The binder in this story covers a mixed patch of its target: a broad tryptophan and some greasy side chains, with lysines and acidic residues set among them. The strands supply much of that surface, and the loops between them add backbone that a binder can hydrogen-bond to. The target is the biotin carboxyl carrier protein subunit of bacterial acetyl-CoA carboxylase, the part of the enzyme that carries its biotin. The binder is a nanobody, a single antibody domain that reaches out with three loops, CDR1, CDR2 and CDR3.

Everything here, structures and outcomes alike, is computed, not measured, so read each effect on binding as a model's prediction. Whether any of these designs really binds is unknown.

Target sequence: MIRVNSEMAGSVWKLLVAVGDEVAEGADLLLLESMKMEIPVAAPAKGKVAEIRVEEGETVAEGQLLLVLAS

Starting binder sequence: QVQLQESGGGLVQAGSSLRLACAATGSISDFVLVGWYRQAPGKQRGMVAIIDTDGRTLYADSVKGRFTISRDNAKNTVYLQMNSLKPEDTATYYCHAYARLRVGGLITTERYWGQGTQVTVSS

Folding the sequences together gives this model.
């Protein structure tokens, strides 16, 4: 199980994947909005999206769990 | 293969308007996001405006209220209307696209950039 945490505070601007999607390493999983900039959050490894812990529009903190990949 | 080609740049006086266009050689409707970035000499490339498939937009604070992004899927083109131009808007403007692809059963994202068009705003 691979935990994907936010590297900064912001809000979830766009989810790019859904539970069950198989993603390549480096694929963008979601975009955060921080200081009016879009910031991609990429898959650290190949995996299947097991959980999504956030919704579009949700404010997130630095270090907050965003989603979980199963390898 | 996707190529993005910008047009509409030029030299204008402060307070003027310009309209940039970005034509794609693939289907623009396949992109999750399209947008405009700019880079002035000695600075990092920064987001100006982006628009998603649902029409949601995000603008840099420095351009909000002056610039408007739009897309025309039928013409396979994204536009940036730039009003009330300031010398600080001088930069090379790049069209940018995010595509979500499925390769061998895996989702990946690809980012595409145009070659850029110069906008120069004189005082």

Residues are numbered sequentially along each chain. The starting nanobody is the first "best design so far", and each new design is compared with whichever design holds that place.

## D52K

Problem: Position 52 of the binder sits in CDR2. The change replaces a negative aspartate with a positive lysine. Does D52K help or hurt?

Solution: It hurts, and the predicted loss is large. The starting design stays the best. The binder's Asp52 packs against the target's Lys14 and forms a salt bridge with it. For Lys52 the model finds no reliable placement, so its new contacts can't be read. A likely reason for the loss is charge: a lysine here would face another lysine.

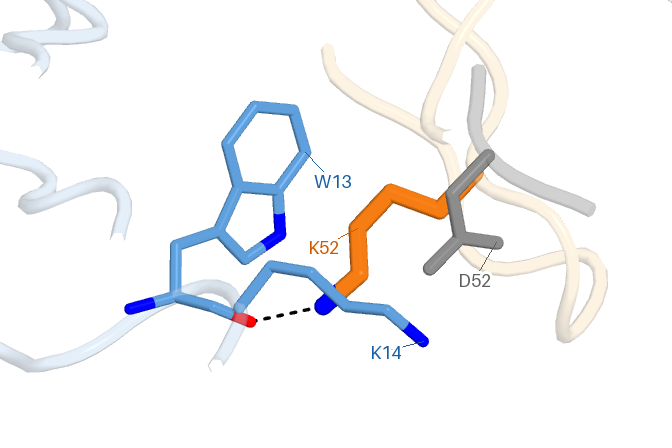
The D52K change, with the old side chain in gray, the new one in orange, and the target's Trp13 and Lys14 in blue. Here and below, any dashes link polar atoms that lie close in one sampled model; the text goes by what most predictions agree on, which may be fewer bonds.

## Y59I

Problem: Tyr59 also belongs to CDR2. Isoleucine is smaller and has neither the ring nor the hydroxyl. Does the Y59I variant weaken or strengthen the association of the binder with the target?

Solution: It is predicted to do neither, and the best design so far is unchanged. Tyr59 makes only marginal contact with the target's Lys36, and Ile59 does the same. The position probably tolerates the change because it has so little contact to lose.

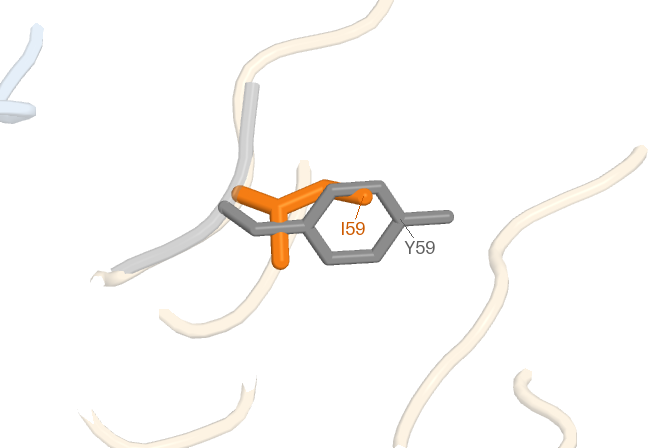
The Y59I change, with no target residue close enough to be drawn.

## Y98L

Problem: Position 98 lies in CDR3. Here a large aromatic side chain with a polar tip gives way to a purely greasy one. Is complex formation with the target favored or disfavored by Y98L?

Solution: It is favored, by a large predicted margin, and Y98L is carried forward. Tyr98 packs against the target's Asp28, a charged residue. Leu98 packs against Leu31 instead, so the likely gain is a greasy side chain meeting a greasy partner. There is a price elsewhere, as the binder's Leu33 gives up its packing on Leu31 and Leu58 its packing on Trp13.

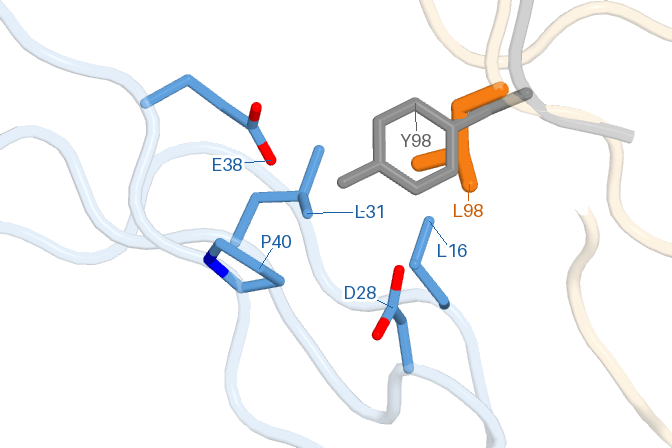
The Y98L change, with the target's Leu16, Asp28, Leu31, Glu38 and Pro40.

## D52L

Problem: Back in CDR2, Asp52 now becomes leucine, which removes the charge without reversing it. Does D52L leave the binding affinity of the binder intact?

Solution: Yes, the predicted affinity is about the same, and the best design so far keeps Asp52. In that design Asp52 only grazes the target's Trp13 and Lys14, while Leu52 packs on both. The binder's Leu58 also gains packing on Trp13, but Val32 loses Lys14 and Leu33 loses Trp13. The gains and losses may simply offset each other.

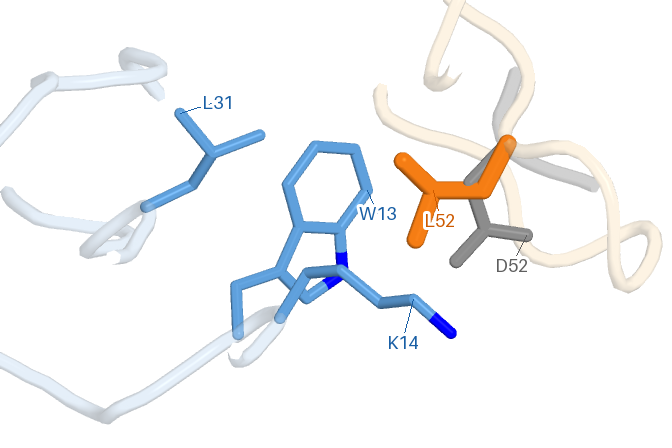
The D52L change, with the target's Trp13, Lys14 and Leu31.

## V32L + D52E + L106N

Problem: Three changes arrive together. V32L enlarges a greasy residue in CDR1, D52E lengthens an acid in CDR2, and L106N puts a polar side chain in place of a greasy one in CDR3. Claim: this variant and the best design so far bind the target about equally. True or false?

Solution: False; the variant is predicted to bind far worse, and none of the changes is kept. Glu52 does well on paper, packing on the target's Trp13 and Lys14 and forming a salt bridge with Lys14. Leu32, though, has only slight contact with Lys14 and Leu16, where Val32 packed. Asn106 likewise just grazes Glu22, Val23, Ala24 and Lys46, all of which Leu106 packed against. Leu98 also loses Leu31, and Asp54 its salt bridge with Lys14. Polar Asn106 is probably a poor stand-in for leucine, but the three effects can't be separated.

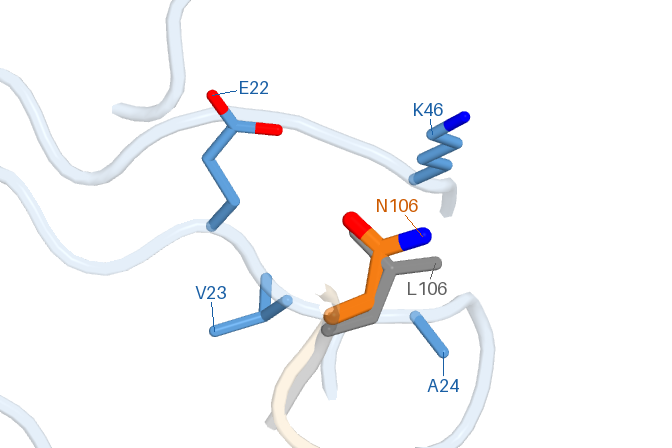
The L106N change, with the target's Glu22, Val23, Ala24 and Lys46.

## L106V

Problem: Position 106 in CDR3 now changes alone, from leucine to the slightly smaller valine. True or false: relative to the best design so far, L106V would favor binding to the target.

Solution: True; the model predicts a plain improvement, and L106V joins Y98L in the best design so far. Val106 keeps the packing on the target's Glu22, Val23 and Ala24 and gives up only Lys46. In CDR2, Asp52 gains a hydrogen bond to Trp13 and packs on it, although Asp54 now sits near Glu56, a like charge. Valine evidently keeps the greasy contact, but these contacts don't fully explain why it does better.

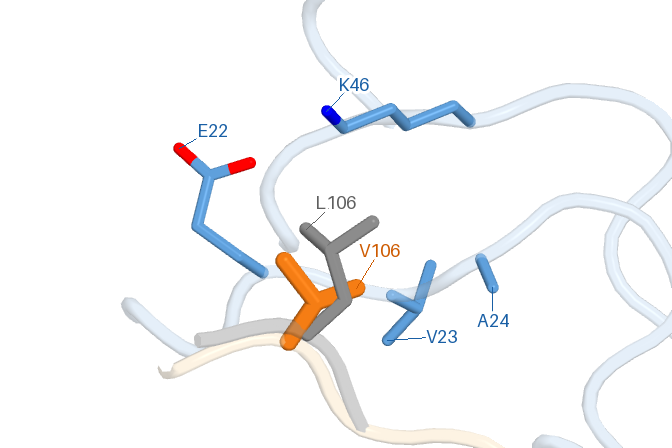
The L106V change, with the target's Glu22, Val23, Ala24 and Lys46.

## I50Y + L98R + R111H

Problem: I50Y brings an aromatic ring into CDR2. In CDR3, L98R adds a positive charge and R111H largely removes one. Does the combination help or hurt?

Solution: It hurts, with a large predicted loss, and the best design so far stands. Ile50 packs on the target's Trp13 and Glu38, but Tyr50 keeps only Glu38. Arg98 swaps the packing on Leu31 for a salt bridge with Asp28 and packing on Pro40. Arg111 has salt bridges with Asp28 and Glu38, while His111 makes no lasting contact. Losing that charge pairing probably matters, though the design can't say how much each change contributes.

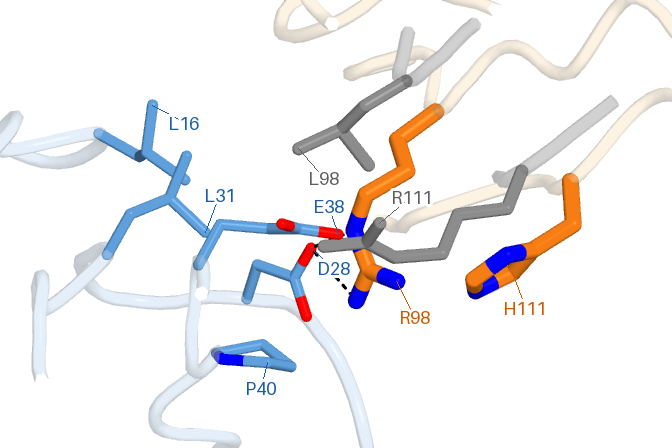
The L98R and R111H changes, with the target's Leu16, Asp28, Leu31, Glu38 and Pro40.

## L58H

Problem: Leu58 is a greasy residue in CDR2, and histidine is more polar. Does the L58H variant weaken or strengthen the association of the binder with the target?

Solution: It weakens it, by a plain predicted margin, so Leu58 stays. Leu58 packs across the target's Trp13, Glu33, Lys36 and Met37, whereas His58 keeps only Trp13. Asp52 gains a salt bridge with Lys14 but loses its hydrogen bond to Trp13, and both Leu33 and Ile50 lose Glu38. The likeliest reason is the greasy coverage that goes with the leucine.

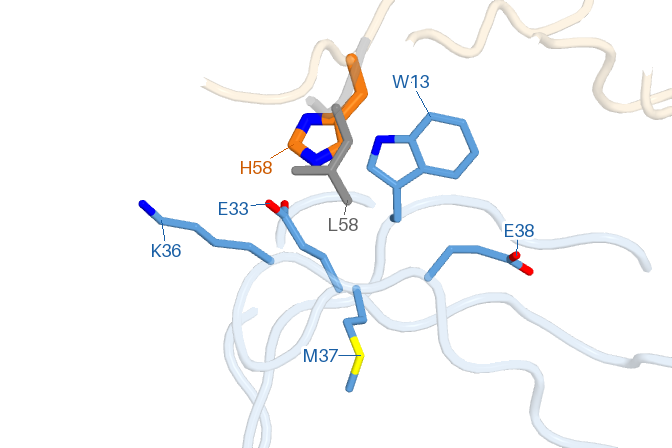
The L58H change, with the target's Trp13, Glu33, Lys36, Met37 and Glu38.

## D52L, on the newer background

Problem: The same CDR2 change returns, this time in a binder that already carries Y98L and L106V. Is complex formation with the target favored or disfavored by D52L?

Solution: Neither; formation is predicted to be about unaffected, and Asp52 remains in the best design so far. Asp52 now hydrogen-bonds to the target's Trp13 and packs on it. Leu52 gives up the hydrogen bond but packs on both Trp13 and Lys14. Around it, Arg56 gains a salt bridge with Glu56 while drawing near the like charge of Lys14, and Thr53 loses a hydrogen bond to Lys14. Greasy contact seems able to stand in for the polar one.

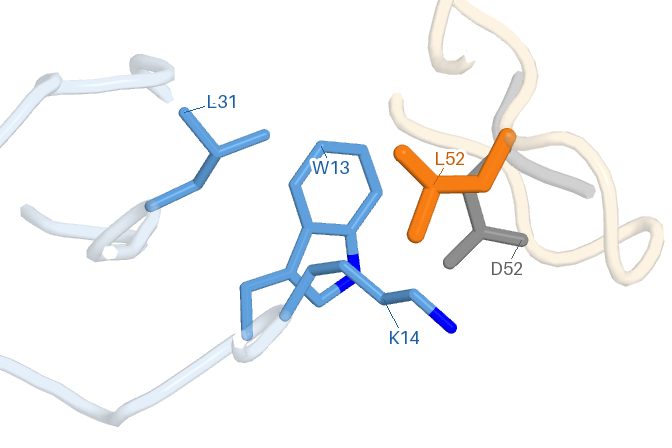
The D52L change on the newer background, with the target's Trp13, Lys14 and Leu31.

## V106W

Problem: Position 106 in CDR3 goes from compact valine to tryptophan, the bulkiest side chain of all. Does V106W leave the binding affinity of the binder intact?

Solution: No, the predicted affinity drops by a plain margin, and Val106 is kept. Trp106 still packs on the target's Glu22 and Val23 and adds Lys46 and Gly47, but it loses Ala24. Elsewhere Asp52 and Arg56 gain salt bridges with Lys14 and Glu56, while Leu33 loses its packing on Trp13. With new contacts on both sides of the ledger, sheer bulk is the likeliest problem.

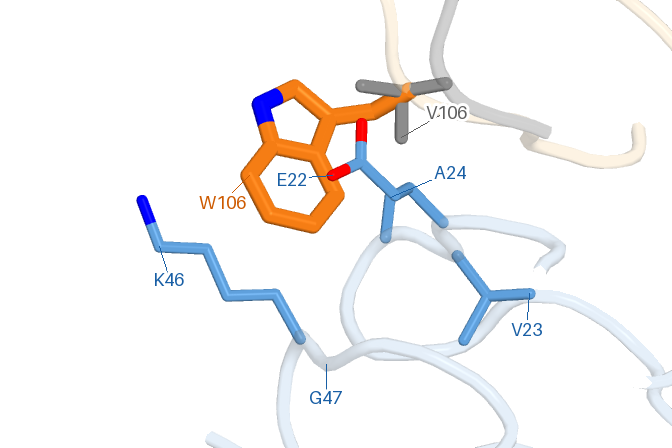
The V106W change, with the target's Glu22, Val23, Ala24, Lys46 and Gly47.

## R56S + L98Y + T109N

Problem: R56S trims a long charged residue in CDR2. In CDR3, L98Y restores the original tyrosine and T109N swaps one polar side chain for another. Claim: this variant and the best design so far bind the target about equally. True or false?

Solution: False; the variant is predicted to bind far worse, and all three changes are dropped. In the best design so far, Arg56 packs on the target's Trp13 and Leu98 on Leu31, while Thr109 packs on Asp28 and its side chain hydrogen-bonds to that residue's backbone. The model can't place any of the three replacements with confidence. The contacts therefore don't show which change does the damage.

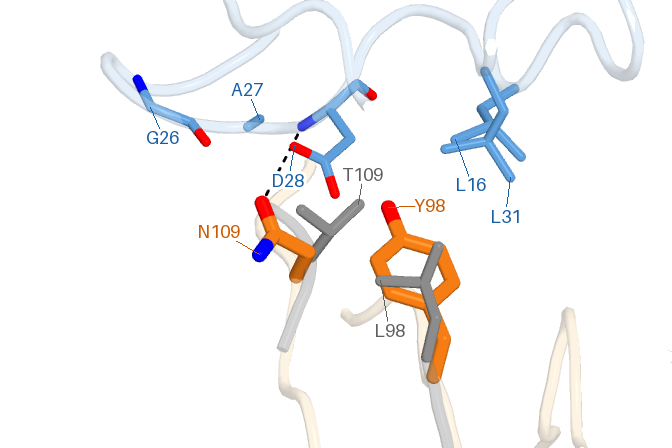
The L98Y and T109N changes, with the target's Leu16, Gly26, Ala27, Asp28 and Leu31.

## D52S

Problem: Asp52 in CDR2 now becomes serine, which is small, polar and uncharged. True or false: relative to the best design so far, D52S would favor binding to the target.

Solution: False; it is predicted to disfavor binding, by a plain margin, and Asp52 stays. Ser52 still packs on the target's Trp13 but loses the hydrogen bond that Asp52 makes there. Tyr37 gains a hydrogen bond to Glu38, yet Thr53 loses one to Lys14 and Leu58 loses Met37. Serine probably falls between two stools, with neither aspartate's charge nor leucine's greasy surface.

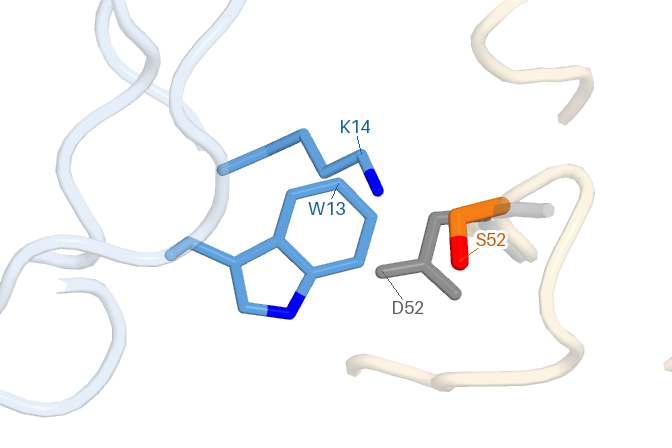
The D52S change, with the target's Trp13 and Lys14.

## R111K

Problem: Arg111 sits near the end of CDR3. Lysine keeps the positive charge but carries it on a smaller head group. Does R111K help or hurt?

Solution: It hurts, and the predicted loss is large, so Arg111 remains. Arg111 forms salt bridges with two target acids, Asp28 and Glu38, while Lys111 keeps only the one with Asp28. Tyr37 picks up a hydrogen bond to Glu38, but Asp52 loses its own to Trp13. Positive charge alone seems not to be enough here; arginine's broader head group is probably better at serving both acids.

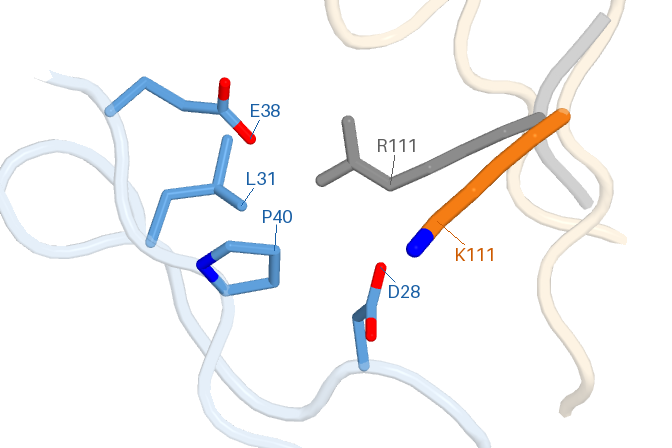
The R111K change, with the target's Asp28, Leu31, Glu38 and Pro40.

## L33G

Problem: Leu33 is in CDR1, and glycine takes its side chain away altogether. Does the L33G variant weaken or strengthen the association of the binder with the target?

Solution: It weakens it, by a plain predicted margin, and Leu33 stays. Leu33 packs on the target's Trp13 and Glu38, and Gly33 makes no steady contact at all. New salt bridges from Asp52 to Lys14 and from Arg56 to Glu56 don't make up for it. The simplest inference is that glycine has nothing to pack with.

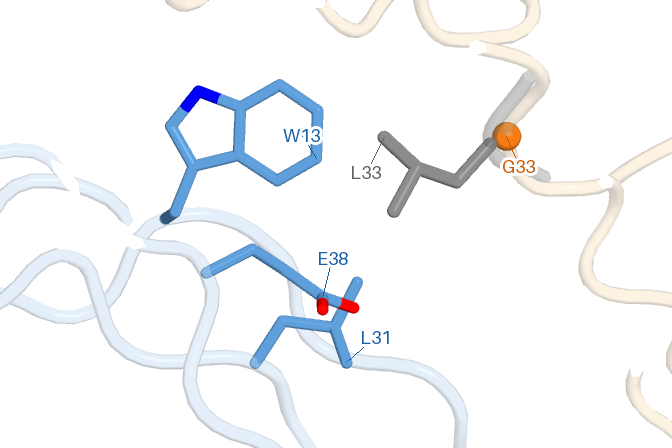
The L33G change, with the target's Trp13, Leu31 and Glu38.

## R100Y

Problem: In CDR3, Arg100 becomes tyrosine, trading a positive charge for a neutral ring. Is complex formation with the target favored or disfavored by R100Y?

Solution: It is disfavored, by a plain predicted margin, and Arg100 is kept. The side chain of Arg100 hydrogen-bonds to the backbone of the target's Leu16. Tyr100 only brushes Leu16 and Asp21. Tyr37 and Asp52 gain polar contacts with Glu38 and Lys14, but Asp52 and Thr53 lose others. The missing hydrogen bond to Leu16 is a likely part of the cost.

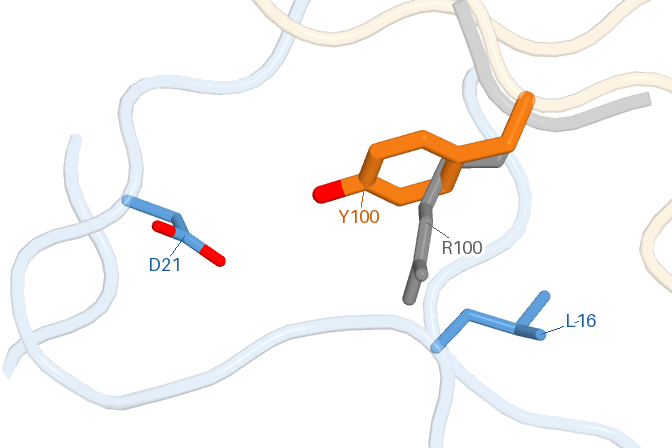
The R100Y change, with the target's Leu16 and Asp21.

## L33F + I50L + D52L

Problem: L33F puts an aromatic ring in CDR1. In CDR2, I50L reshapes a greasy side chain, and D52L appears once more, now in company. Does the combination leave the binding affinity of the binder intact?

Solution: No, the predicted affinity actually increases, by a plain margin, and all three changes are carried forward. Phe33 packs on the target's Leu31 and Glu38, where Leu33 used Trp13 and Glu38. Leu50 keeps Ile50's packing on Trp13 and Glu38, and Leu52 packs on Trp13 and Lys14. Met47 gains Met37, and Arg56 gains a salt bridge with Glu56 but loses its packing on Trp13. More greasy contact probably helps. D52L alone was neutral twice, but the shares of L33F and I50L remain unresolved.

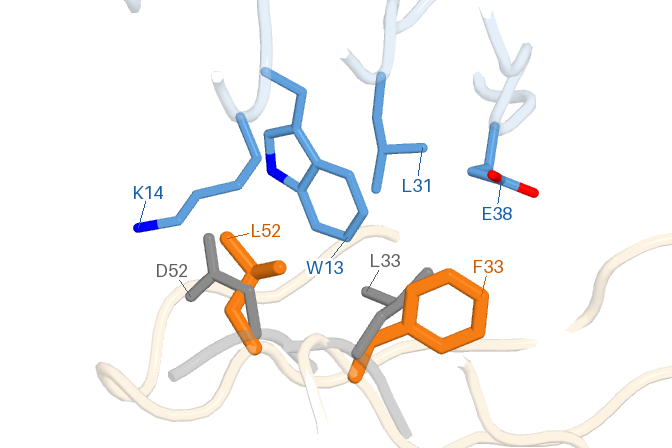
The L33F and D52L changes, with the target's Trp13, Lys14, Leu31 and Glu38.

## T109A

Problem: Thr109 in CDR3 becomes alanine, which is smaller and lacks the hydroxyl. Claim: the T109A variant and the best design so far bind the target about equally. True or false?

Solution: False; the variant is predicted to bind far worse, and Thr109 stays. Thr109 packs on the target's Asp28, and its side chain hydrogen-bonds to the Asp28 backbone. Ala109 packs on Ala27 and Asp28 but can't make that bond with its side chain, which is the likely reason for the loss. Met47 also loses its packing on Met37.

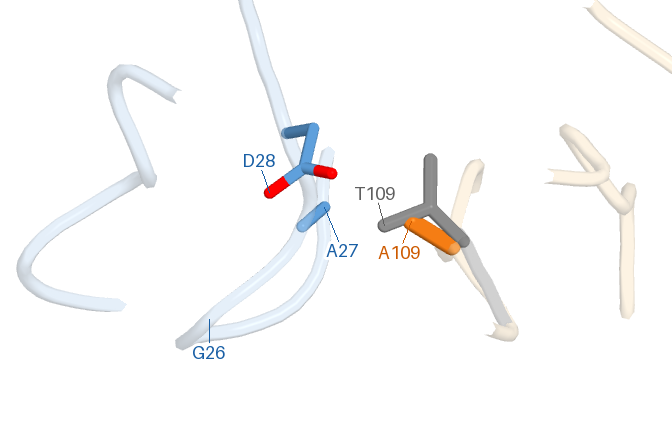
The T109A change, with the target's Gly26, Ala27 and Asp28.

## L52D + R102Y + V106L

Problem: L52D restores the CDR2 aspartate and V106L the CDR3 leucine, while R102Y removes a positive charge from CDR3. True or false: relative to the best design so far, this combination would favor binding to the target.

Solution: False; it is predicted to disfavor binding, by a plain margin, and none of it is kept. Asp52 gains a salt bridge with the target's Lys14 but loses Trp13. Arg102 has a salt bridge with Asp21, and Tyr102 makes no steady contact. Leu106 keeps Val106's partners and adds Lys46. The lost charge pair at 102 may well contribute, but the three changes weren't separated.

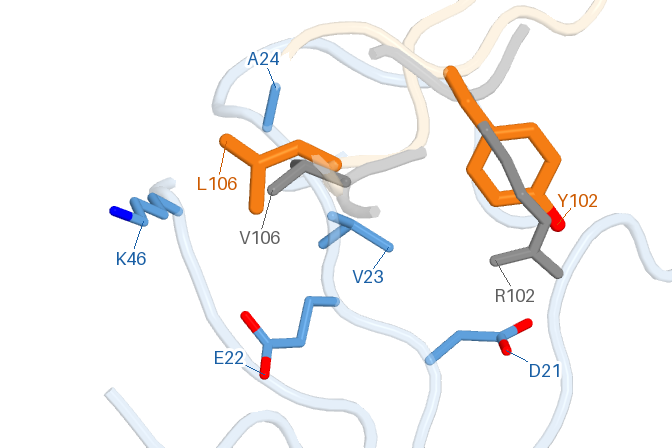
The V106L and R102Y changes, with the target's Asp21, Glu22, Val23, Ala24 and Lys46.

## The best design overall

The best design overall is the one that gained L33F + I50L + D52L on top of Y98L and L106V. It is predicted to bind far better than the starting nanobody, and its modeled interface is confident.

Final binder sequence: QVQLQESGGGLVQAGSSLRLACAATGSISDFVFVGWYRQAPGKQRGMVALILTDGRTLYADSVKGRFTISRDNAKNTVYLQMNSLKPEDTATYYCHALARLRVGGVITTERYWGQGTQVTVSS

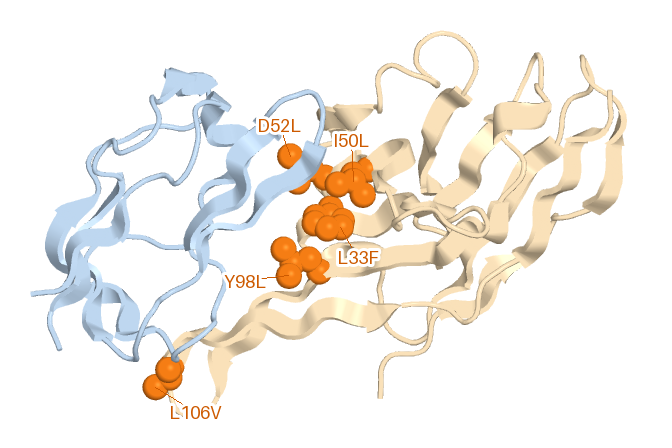
The whole final complex, with the target in pale blue, the binder in pale orange, and the side chains that differ from the start as orange spheres.

## What this target wants from a binder

The predictions favor a greasy center framed by well-placed polar contacts. Around the target's Trp13, Leu31 and Met37, they favor greasy side chains at binder positions 33, 50, 58 and 98. Leucine at 98 has the strongest support, and histidine at 58 or glycine at 33 costs binding. Phenylalanine at 33 and leucine at 50 look good, but only as part of a group.

Position 106, facing Val23 and Ala24, favors a compact greasy residue. Valine beats leucine when tested alone, and tryptophan is too much. Position 52, beside Trp13 and Lys14, accepts aspartate or leucine about equally, but not serine, and least of all lysine.

The polar frame looks less forgiving. Position 111 wants arginine specifically, to reach both Asp28 and Glu38. Position 109 wants threonine's side-chain hydrogen bond to the Asp28 backbone, and position 100 wants arginine for the backbone of Leu16. Arginine at 102 pairs with Asp21 and is probably worth keeping, though it was changed only alongside others.

What to avoid, then, is positive charge next to Lys14, lost greasy cover over Trp13, oversized side chains near Ala24, and trimming the polar residues that hold Asp28. A new salt bridge is no guarantee either: several designs gained one and were still predicted to bind worse.